# Fitting a helical minibinder to a Pseudomonas integrating conjugative element protein

The site on this Pseudomonas integrating conjugative element protein poses a problem of mixed chemistry. Hydrophobic side chains from helices and strands lie among loop carbonyls, hydroxyls and charged groups. A binder has to cover the greasy surface without burying polar atoms that lack a partner.

Target sequence: MKRSWILLSGVLVVGSLSAFANPDTRAPFVYNEAALLPIRSLSLQPGQVQAKTVDLPGITALFLIGDDPLSLRWLQQRLPQLQNLGAVGLVVNVESAAALRDLRNLAPGVSLTPMVGDDFASRLGLSHYPVLITATAIEQ

Starting binder, 66 residues: DDEDVEELISIVRSMLKTVSRLERIAYRLYRASNGGDDQIAQAIYIYLVVTRQLLILILKELKSAQ

None of these binders has been made or assayed, so every structure and outcome here is computed. The starting binder lays its second helix along the site, with a few supporting contacts from its first. Each mutant is built on and compared with the template, meaning the best design so far. Edits always refer to binder residues.

## 1. Mutant Q39H, Y45K

Placed in the template, Q39H and Y45K shift predicted binding unfavorably. Binder position 39 leaves target E33 for target R104, while position 45 swaps a glancing contact with target V88 for an equally faint one with target S111. Binder Y30 also loses its hydrogen bond to that serine. Neither new side chain appears to offer enough in return.

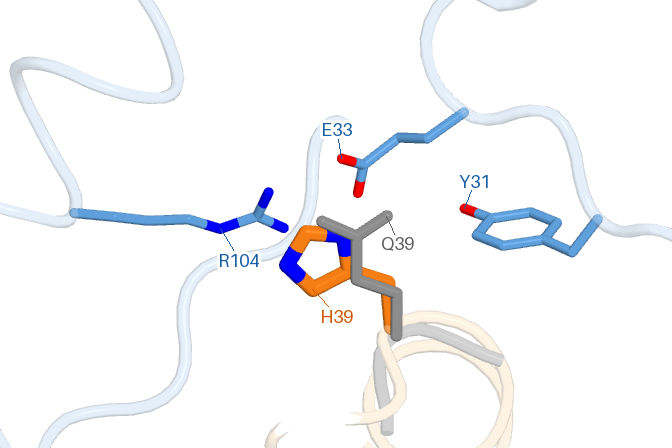
Q39H near target Y31, E33 and R104, with the old side chain gray, the new one orange and target residues blue. Only one of the repeated predictions is pictured each time, with dashes for its possible hydrogen bonds; only those that persist from model to model count as bonds in the text.

## 2. Mutant V19A, Y47L, R52K, L57I

Together, V19A, Y47L, R52K and L57I weaken predicted binding. Binder K52 preserves the arginine's hydrogen bonds to target T60 and the G58 backbone, and binder K60 gains a salt bridge to target D55. The likelier cost is hydrophobic. A19 no longer reaches target L17, L47 gives up the tyrosine's hold on target F20, T113 and M115, and I57 loses target L56 and F120.

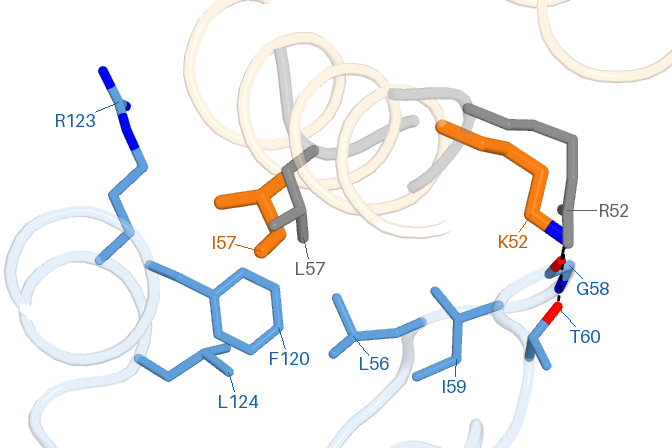
L57I and R52K among target L56, G58, T60, F120, R123 and L124.

## 3. Mutant A43L, I56T

The mutant carrying A43L and I56T is predicted to bind more loosely than the template. Leucine meets target Y31, as alanine already does, while the smaller, polar threonine only grazes target I59. The binder settles differently, gaining target F29 through I40 but losing target V14 through M15. Extra bulk at 43 or reduced hydrophobic contact at 56 could be responsible.

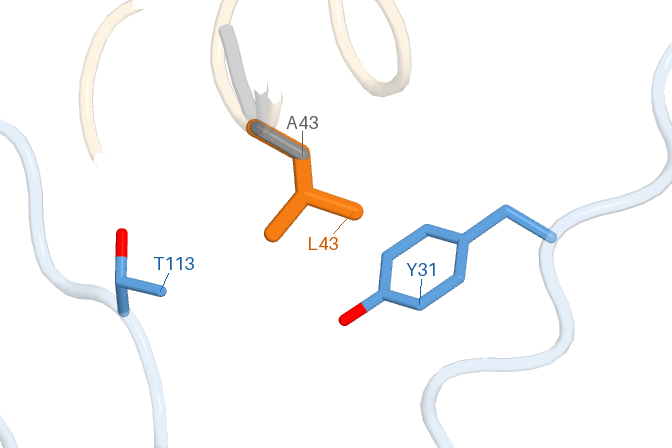
A43L beside target Y31 and T113, with the old binder overlaid on the new pose.

## 4. Mutant Y47D, V49A, L55M, I58V

With Y47D, V49A, L55M and I58V included, the binder is expected to underperform the template badly. No reliable complex emerges, so only the old contacts can guide an explanation. Aspartate puts a charge where the tyrosine ring covers target F20 and M115, a plausible penalty. The other edits alter side chains resting on target T60, V13 and R123.

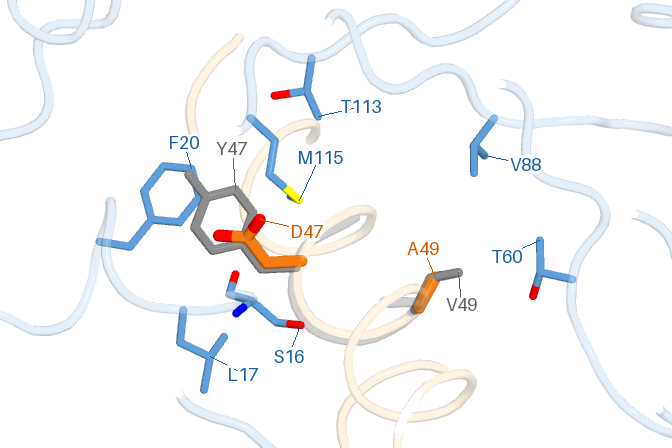
Y47D and V49A near target F20, T60, V88, T113 and M115.

## 5. Mutant R52F, E61F

Our model suggests that R52F and E61F severely hinder recognition of the target. The mutant cannot be placed with confidence. In the template, binder R52 hydrogen-bonds to target G58 and T60, and binder E61 forms a salt bridge with target R123. Phenylalanine can supply neither interaction, which may explain the result.

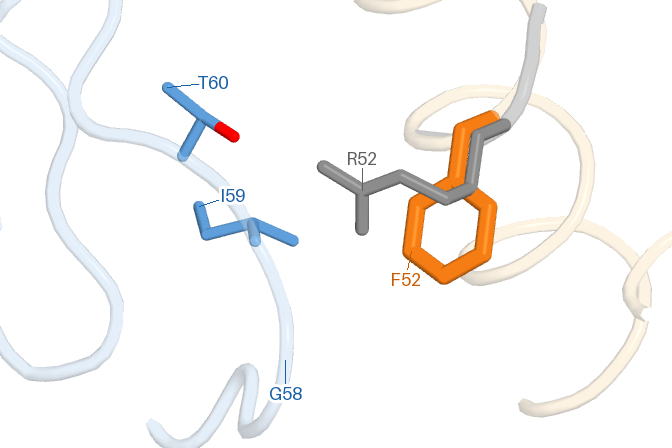
R52F beside target G58, I59 and T60, with the mutant overlaid on the template's pose.

## 6. Mutant Y47F, R52Q

Introducing Y47F and R52Q shifts predicted binding sharply for the worse. Binder F47 keeps target F20 and picks up L17, but leaves T113 and M115. Binder Q52 merely brushes target G58, without the arginine's hydrogen bonds, and binder I56 loses target I59. Both edits look mild, yet the tyrosine hydroxyl and the arginine's long reach may each help seat the helix.

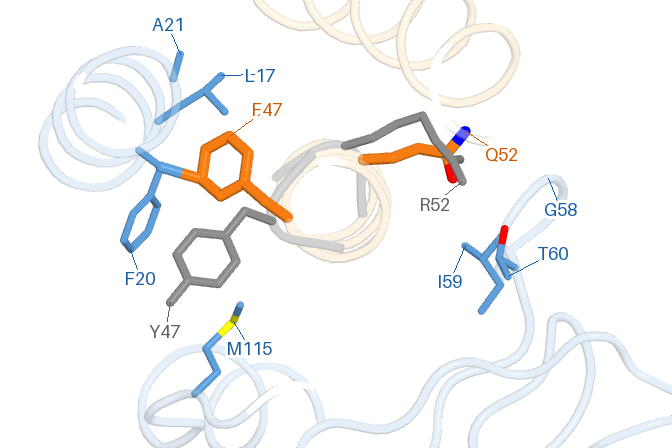
Y47F and R52Q with target L17, F20, G58, T60 and M115.

## 7. Mutant D1N, Q39K, L54F, L55K

The combination of D1N, Q39K, L54F and L55K greatly weakens predicted binding. No dependable binding mode is found. Phenylalanine may crowd target F120, which binder L54 already reaches, and lysine brings a charge to the contact between binder L55 and target V13. The parts played by positions 1 and 39 cannot be separated from these.

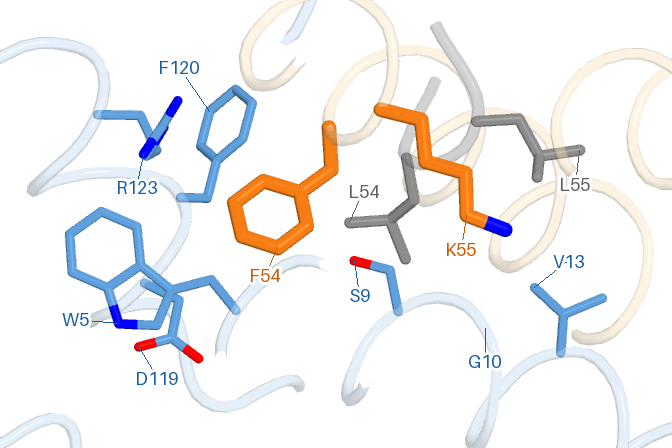
L54F and L55K near target V13, D119, F120 and R123.

## 8. Mutant T51W, L54I

The mutant with T51W and L54I is probably indistinguishable from the template in predicted binding, and is not carried forward. Binder W51 finds no lasting partner, whereas the threonine touches target L17. I54 moves from target F120 to R123, and binder Y47 loses target M115. The contacts do not explain why these losses cost so little.

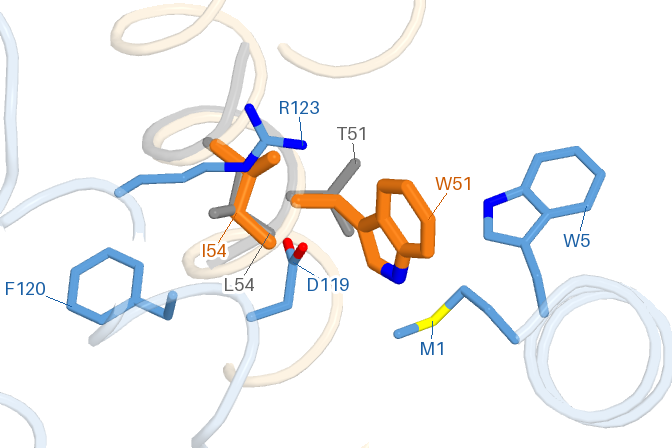
L54I and T51W near target W5, F120 and R123, with the old binder overlaid on the new pose.

## 9. Mutant V19H, Q53Y, I56L, E61F

A binder containing V19H, Q53Y, I56L and E61F is expected to fall far short of the template. Its placement is too uncertain to read contacts from. Binder Q53 normally lies against target I59 and hydrogen-bonds to both the backbone and side chain of target T60, where a tyrosine ring may not fit. The salt bridge to target R123 is also removed, and the side chains meeting target L17 and I59 change.

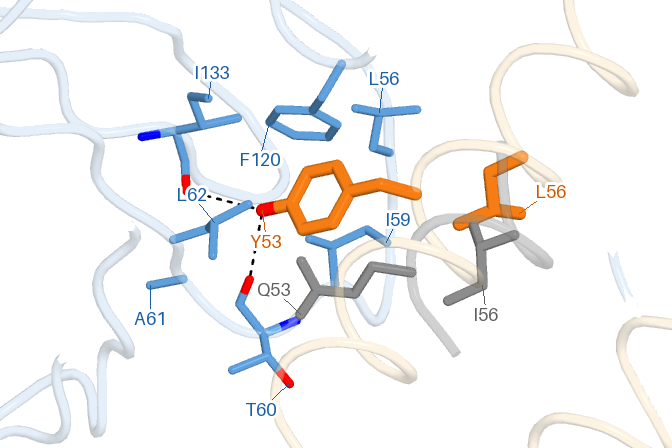
Q53Y and I56L among target L56, I59, T60, L62 and F120.

## 10. Mutant Q53R, K60M

Our model suggests that Q53R and K60M strongly impair recognition. Again there is no trustworthy complex. Arginine would push a long, charged side chain into the largely hydrophobic surroundings of target I59. Methionine cannot reproduce the hydrogen bond from binder K60 to the backbone of target D55.

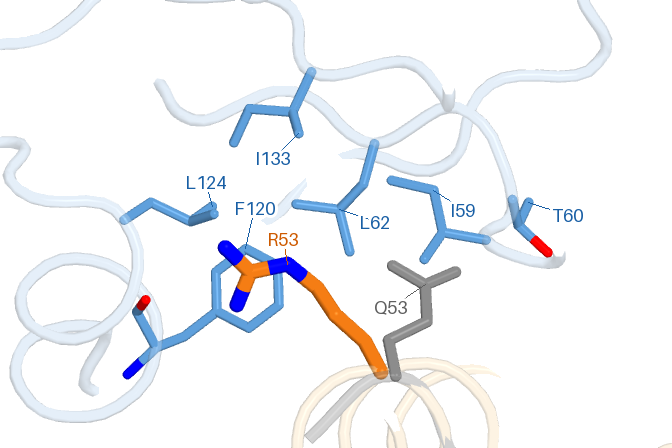
Q53R near target I59, T60, L62 and F120, with the mutant overlaid on the template's pose.

## 11. Mutant M15E, Q53N

Placed in the template, M15E and Q53N shift predicted binding favorably, and this mutant becomes the template. Binder N53 keeps target I59 and the hydrogen bond to the T60 backbone, giving up the bond to that threonine's side chain but adding contact with target F120. Binder V49 now reaches target V88, and E15 touches target V14 just as methionine does. Alongside the tyrosine and arginine mutants, this suggests that position 53 suits a compact amide, although M15E may share the credit.

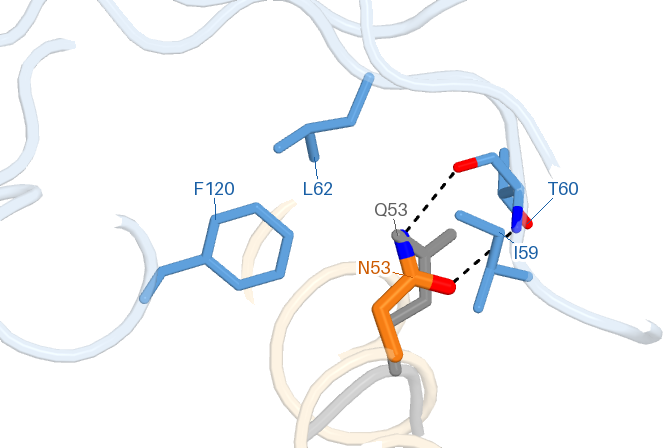
Q53N beside target I59, T60, L62 and F120.

## 12. Mutant V19S, E61K

V19S and E61K together weaken predicted binding. Binder S19 loses target L17, and K61 replaces the salt bridge to target R123 with a like charge that makes no persistent contact. Nearby, binder L57 leaves target F120 and binder I58 leaves target R123. A new salt bridge from binder K60 to target D55 apparently fails to compensate.

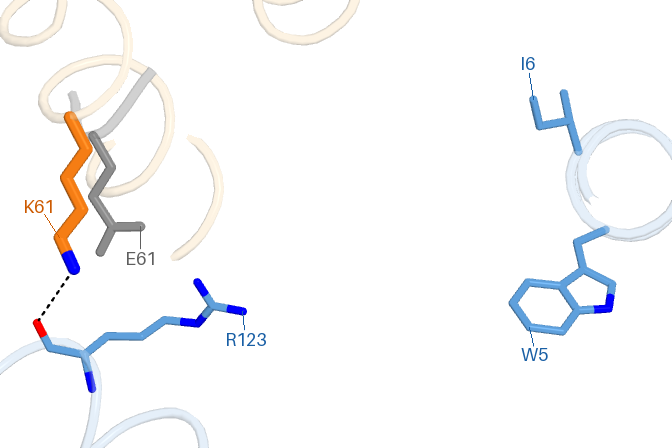
E61K near target W5, I6 and R123.

## 13. Mutant D37E, Q42E, V50A, A65M

The mutant bearing D37E, Q42E, V50A and A65M is predicted to be much looser than the template. It adopts no convincing pose. Glutamate lacks the amide donor with which binder Q42 can bond to the backbone of target L112, and alanine probably leaves a gap where binder V50 covers target L90 and M115. These seem likelier causes than the edits at 37, which has no regular partner, or 65, which bonds to target R3 through its backbone.

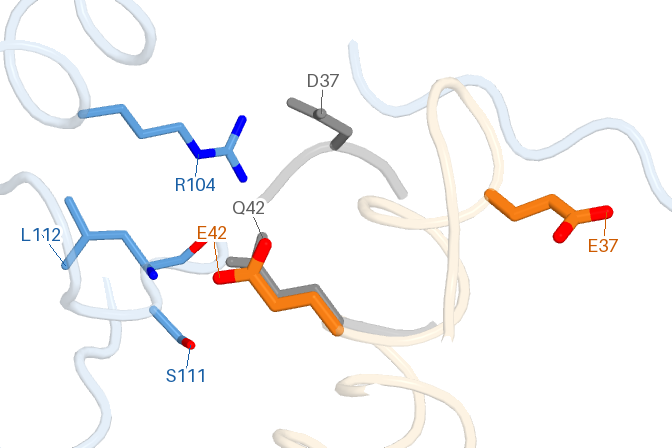
Q42E and D37E near target R104, S111 and L112, with the mutant overlaid on the template's pose.

## 14. Mutant Y47R, L54N

With Y47R and L54N in place, the binder is expected to trail the template by a wide margin. Firm contacts with target F20 and F120 give way to glancing ones, R47 near target Y31 and M115 and N54 near target F120 and R123. The binder repositions and loses target L7, V14 and L17. Polar groups appear to be poor substitutes against these aromatic rings.

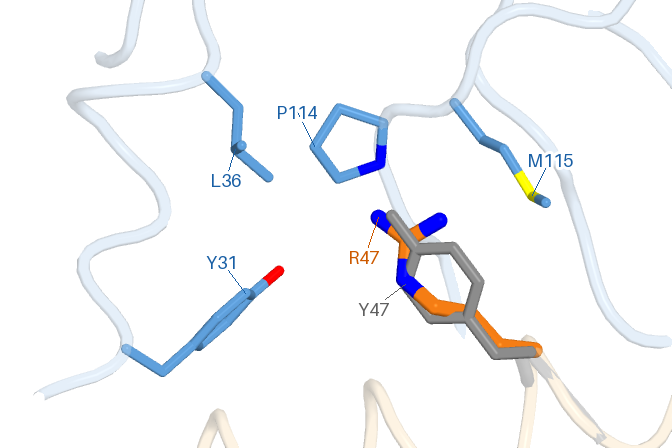
Y47R near target Y31, L36, P114 and M115, with the old binder overlaid on the new pose.

## 15. Mutant I46Q, V49F

Our model suggests that I46Q and V49F greatly hinder recognition. Binder Q46 retains target S111 and T113 but loses L112, and F49 meets the same target T60 and V88 as valine. Contacts are gained farther along the helix, but binder Q39 and I40 both lose target Y31. The larger ring or the polar glutamine may be lifting that end of the helix.

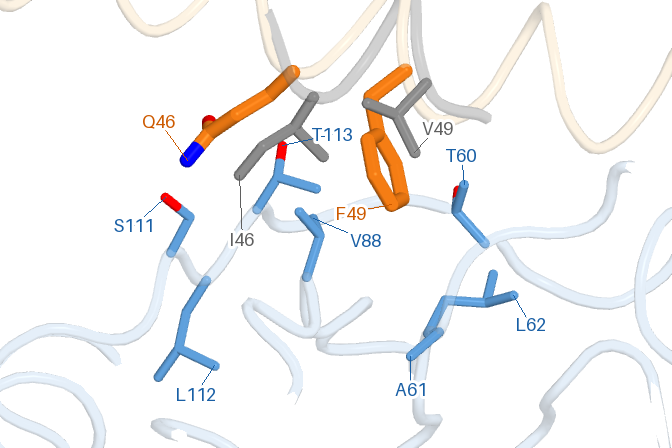
I46Q and V49F against target T60, V88, S111, L112 and T113.

## 16. Mutant I56K, E61Q

Adding I56K and E61Q to the template gives a large unfavorable shift in predicted binding. Binder K56 still lies against target G58 and I59, but brings a charge to that nonpolar contact. Neutral Q61 only skims target R123, so the salt bridge is gone, and binder Q39 loses target Y31. The size of the drop is hard to explain from these modest changes.

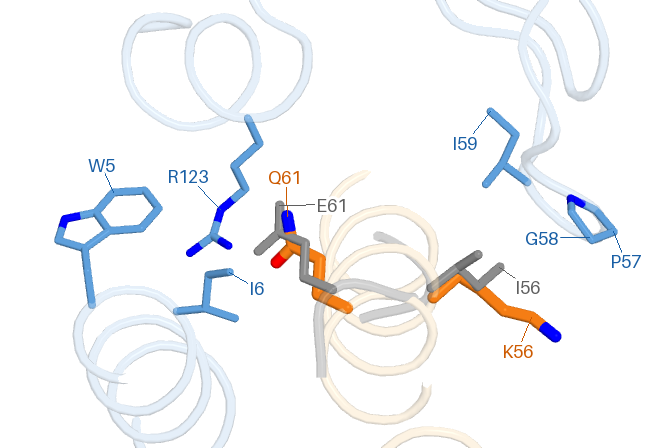
I56K and E61Q with target I6, P57, G58, I59 and R123.

## 17. Mutant Y45W, I58K

Y45W and I58K strengthen predicted binding, making this mutant the new template. Binder W45 sits firmly on target V88, which the tyrosine only grazes, while K58 drops the isoleucine's contact with target R123. The binder moves, gaining a salt bridge from K60 to target D55 and losing contacts with target L7 and V14. The broader ring is a plausible source of the gain, but the edits are not tested separately.

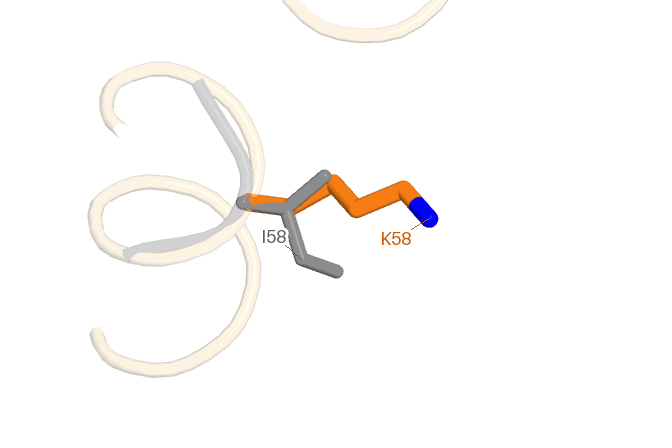
I58K, with the old binder overlaid on the new pose and no target residue near enough to draw.

## 18. Mutant Q39W, Q42H, L54Y, L57V

The mutant with Q39W, Q42H, L54Y and L57V is predicted to bind far more loosely than the template. Several interactions appear: binder W39 adds target R104, H42 hydrogen-bonds to target S111, and Y54 and E61 both engage target R123. However, positions 54 and 57 both leave target F120, and binder Y30 loses its bond to target S111. The new polar contacts may be poor payment for uncovering that phenylalanine.

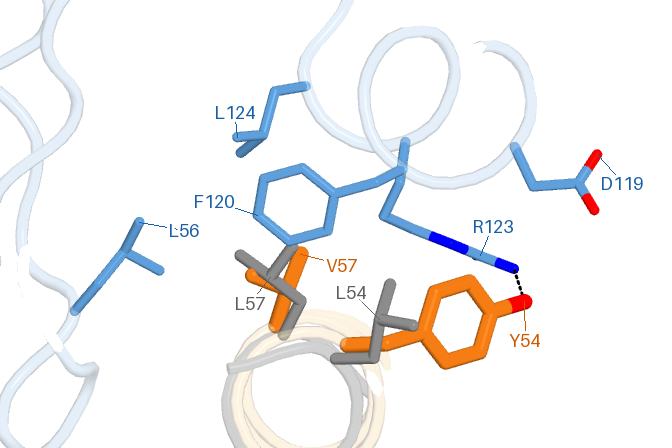
L57V and L54Y among target L56, D119, F120, R123 and L124.

## 19. Mutant I40Y, A43N, I46V, K60H

With I40Y, A43N, I46V and K60H included, the binder is expected to outbind the template, and all these edits are kept. Binder Y40 extends from target Y31 to the rings of F20 and F29. N43 hydrogen-bonds to target Y31, E33 and T113, which neither alanine nor leucine can do, and V46 keeps target V88 and T113 while releasing S111. H60 gives up the lysine's bonds to target D55 and rests on target L56 and P57. The aromatic cluster and hydrogen-bond network are plausible gains, though no edit is isolated.

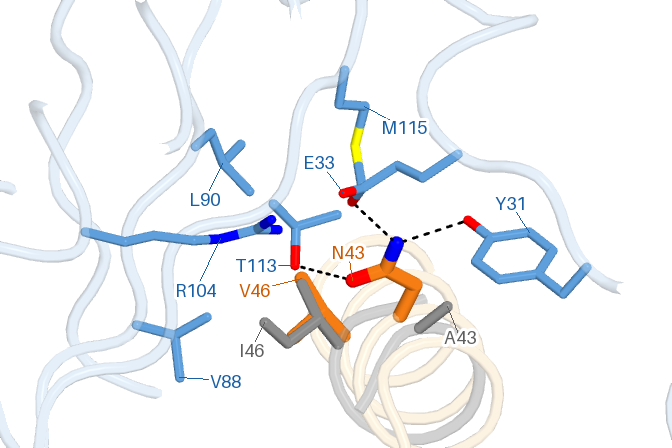
I46V and A43N among target Y31, E33, V88, L90 and T113.

## The resulting design

Mutant 19 is the best design overall, with a confidently modelled interface and predicted binding far better than that of the starting binder. It carries M15E, I40Y, A43N, Y45W, I46V, Q53N, I58K and K60H.

Final binder: DDEDVEELISIVRSELKTVSRLERIAYRLYRASNGGDDQYAQNIWVYLVVTRNLLILKLHELKSAQ

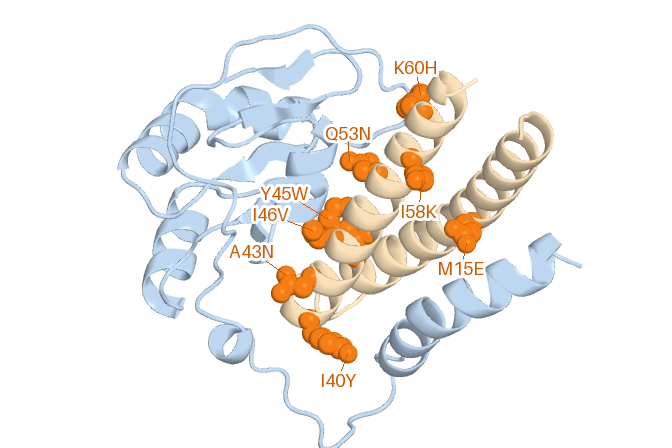
The whole final complex, with the target pale blue, the binder pale orange and side chains that differ from the start shown as orange spheres.

## What this target wants

The predictions favor an interface carried by the binder's second helix, with the caveat that every mutant combines several edits. Aromatics suit binder position 40, against target F20, F29 and Y31, and position 45, against target V88. Tyrosine is favored at 47, near target T113 and M115, since every mutant replacing it loses predicted binding. Valines fit at 46, 49 and 50, across target V88, T60 and L90. Branched aliphatic residues suit 54, 56 and 57, over target I59, F120 and L124, with histidine accommodated at 60.

The favored polar residues have specific partners: binder N43 with target Y31, E33 and T113, Q42 with target S111, and R52 and N53 with the backbone of target G58 and T60. Glutamate is the safer choice at 61, although its salt bridge to target R123 is absent from the final model. Binder K58 lies near that same arginine, a possible repulsion that remains unresolved.

The predictions argue against bulky side chains at binder positions 49 and 53, polar or aromatic replacements at 54, polar ones at 56, and trimming 50 or 57.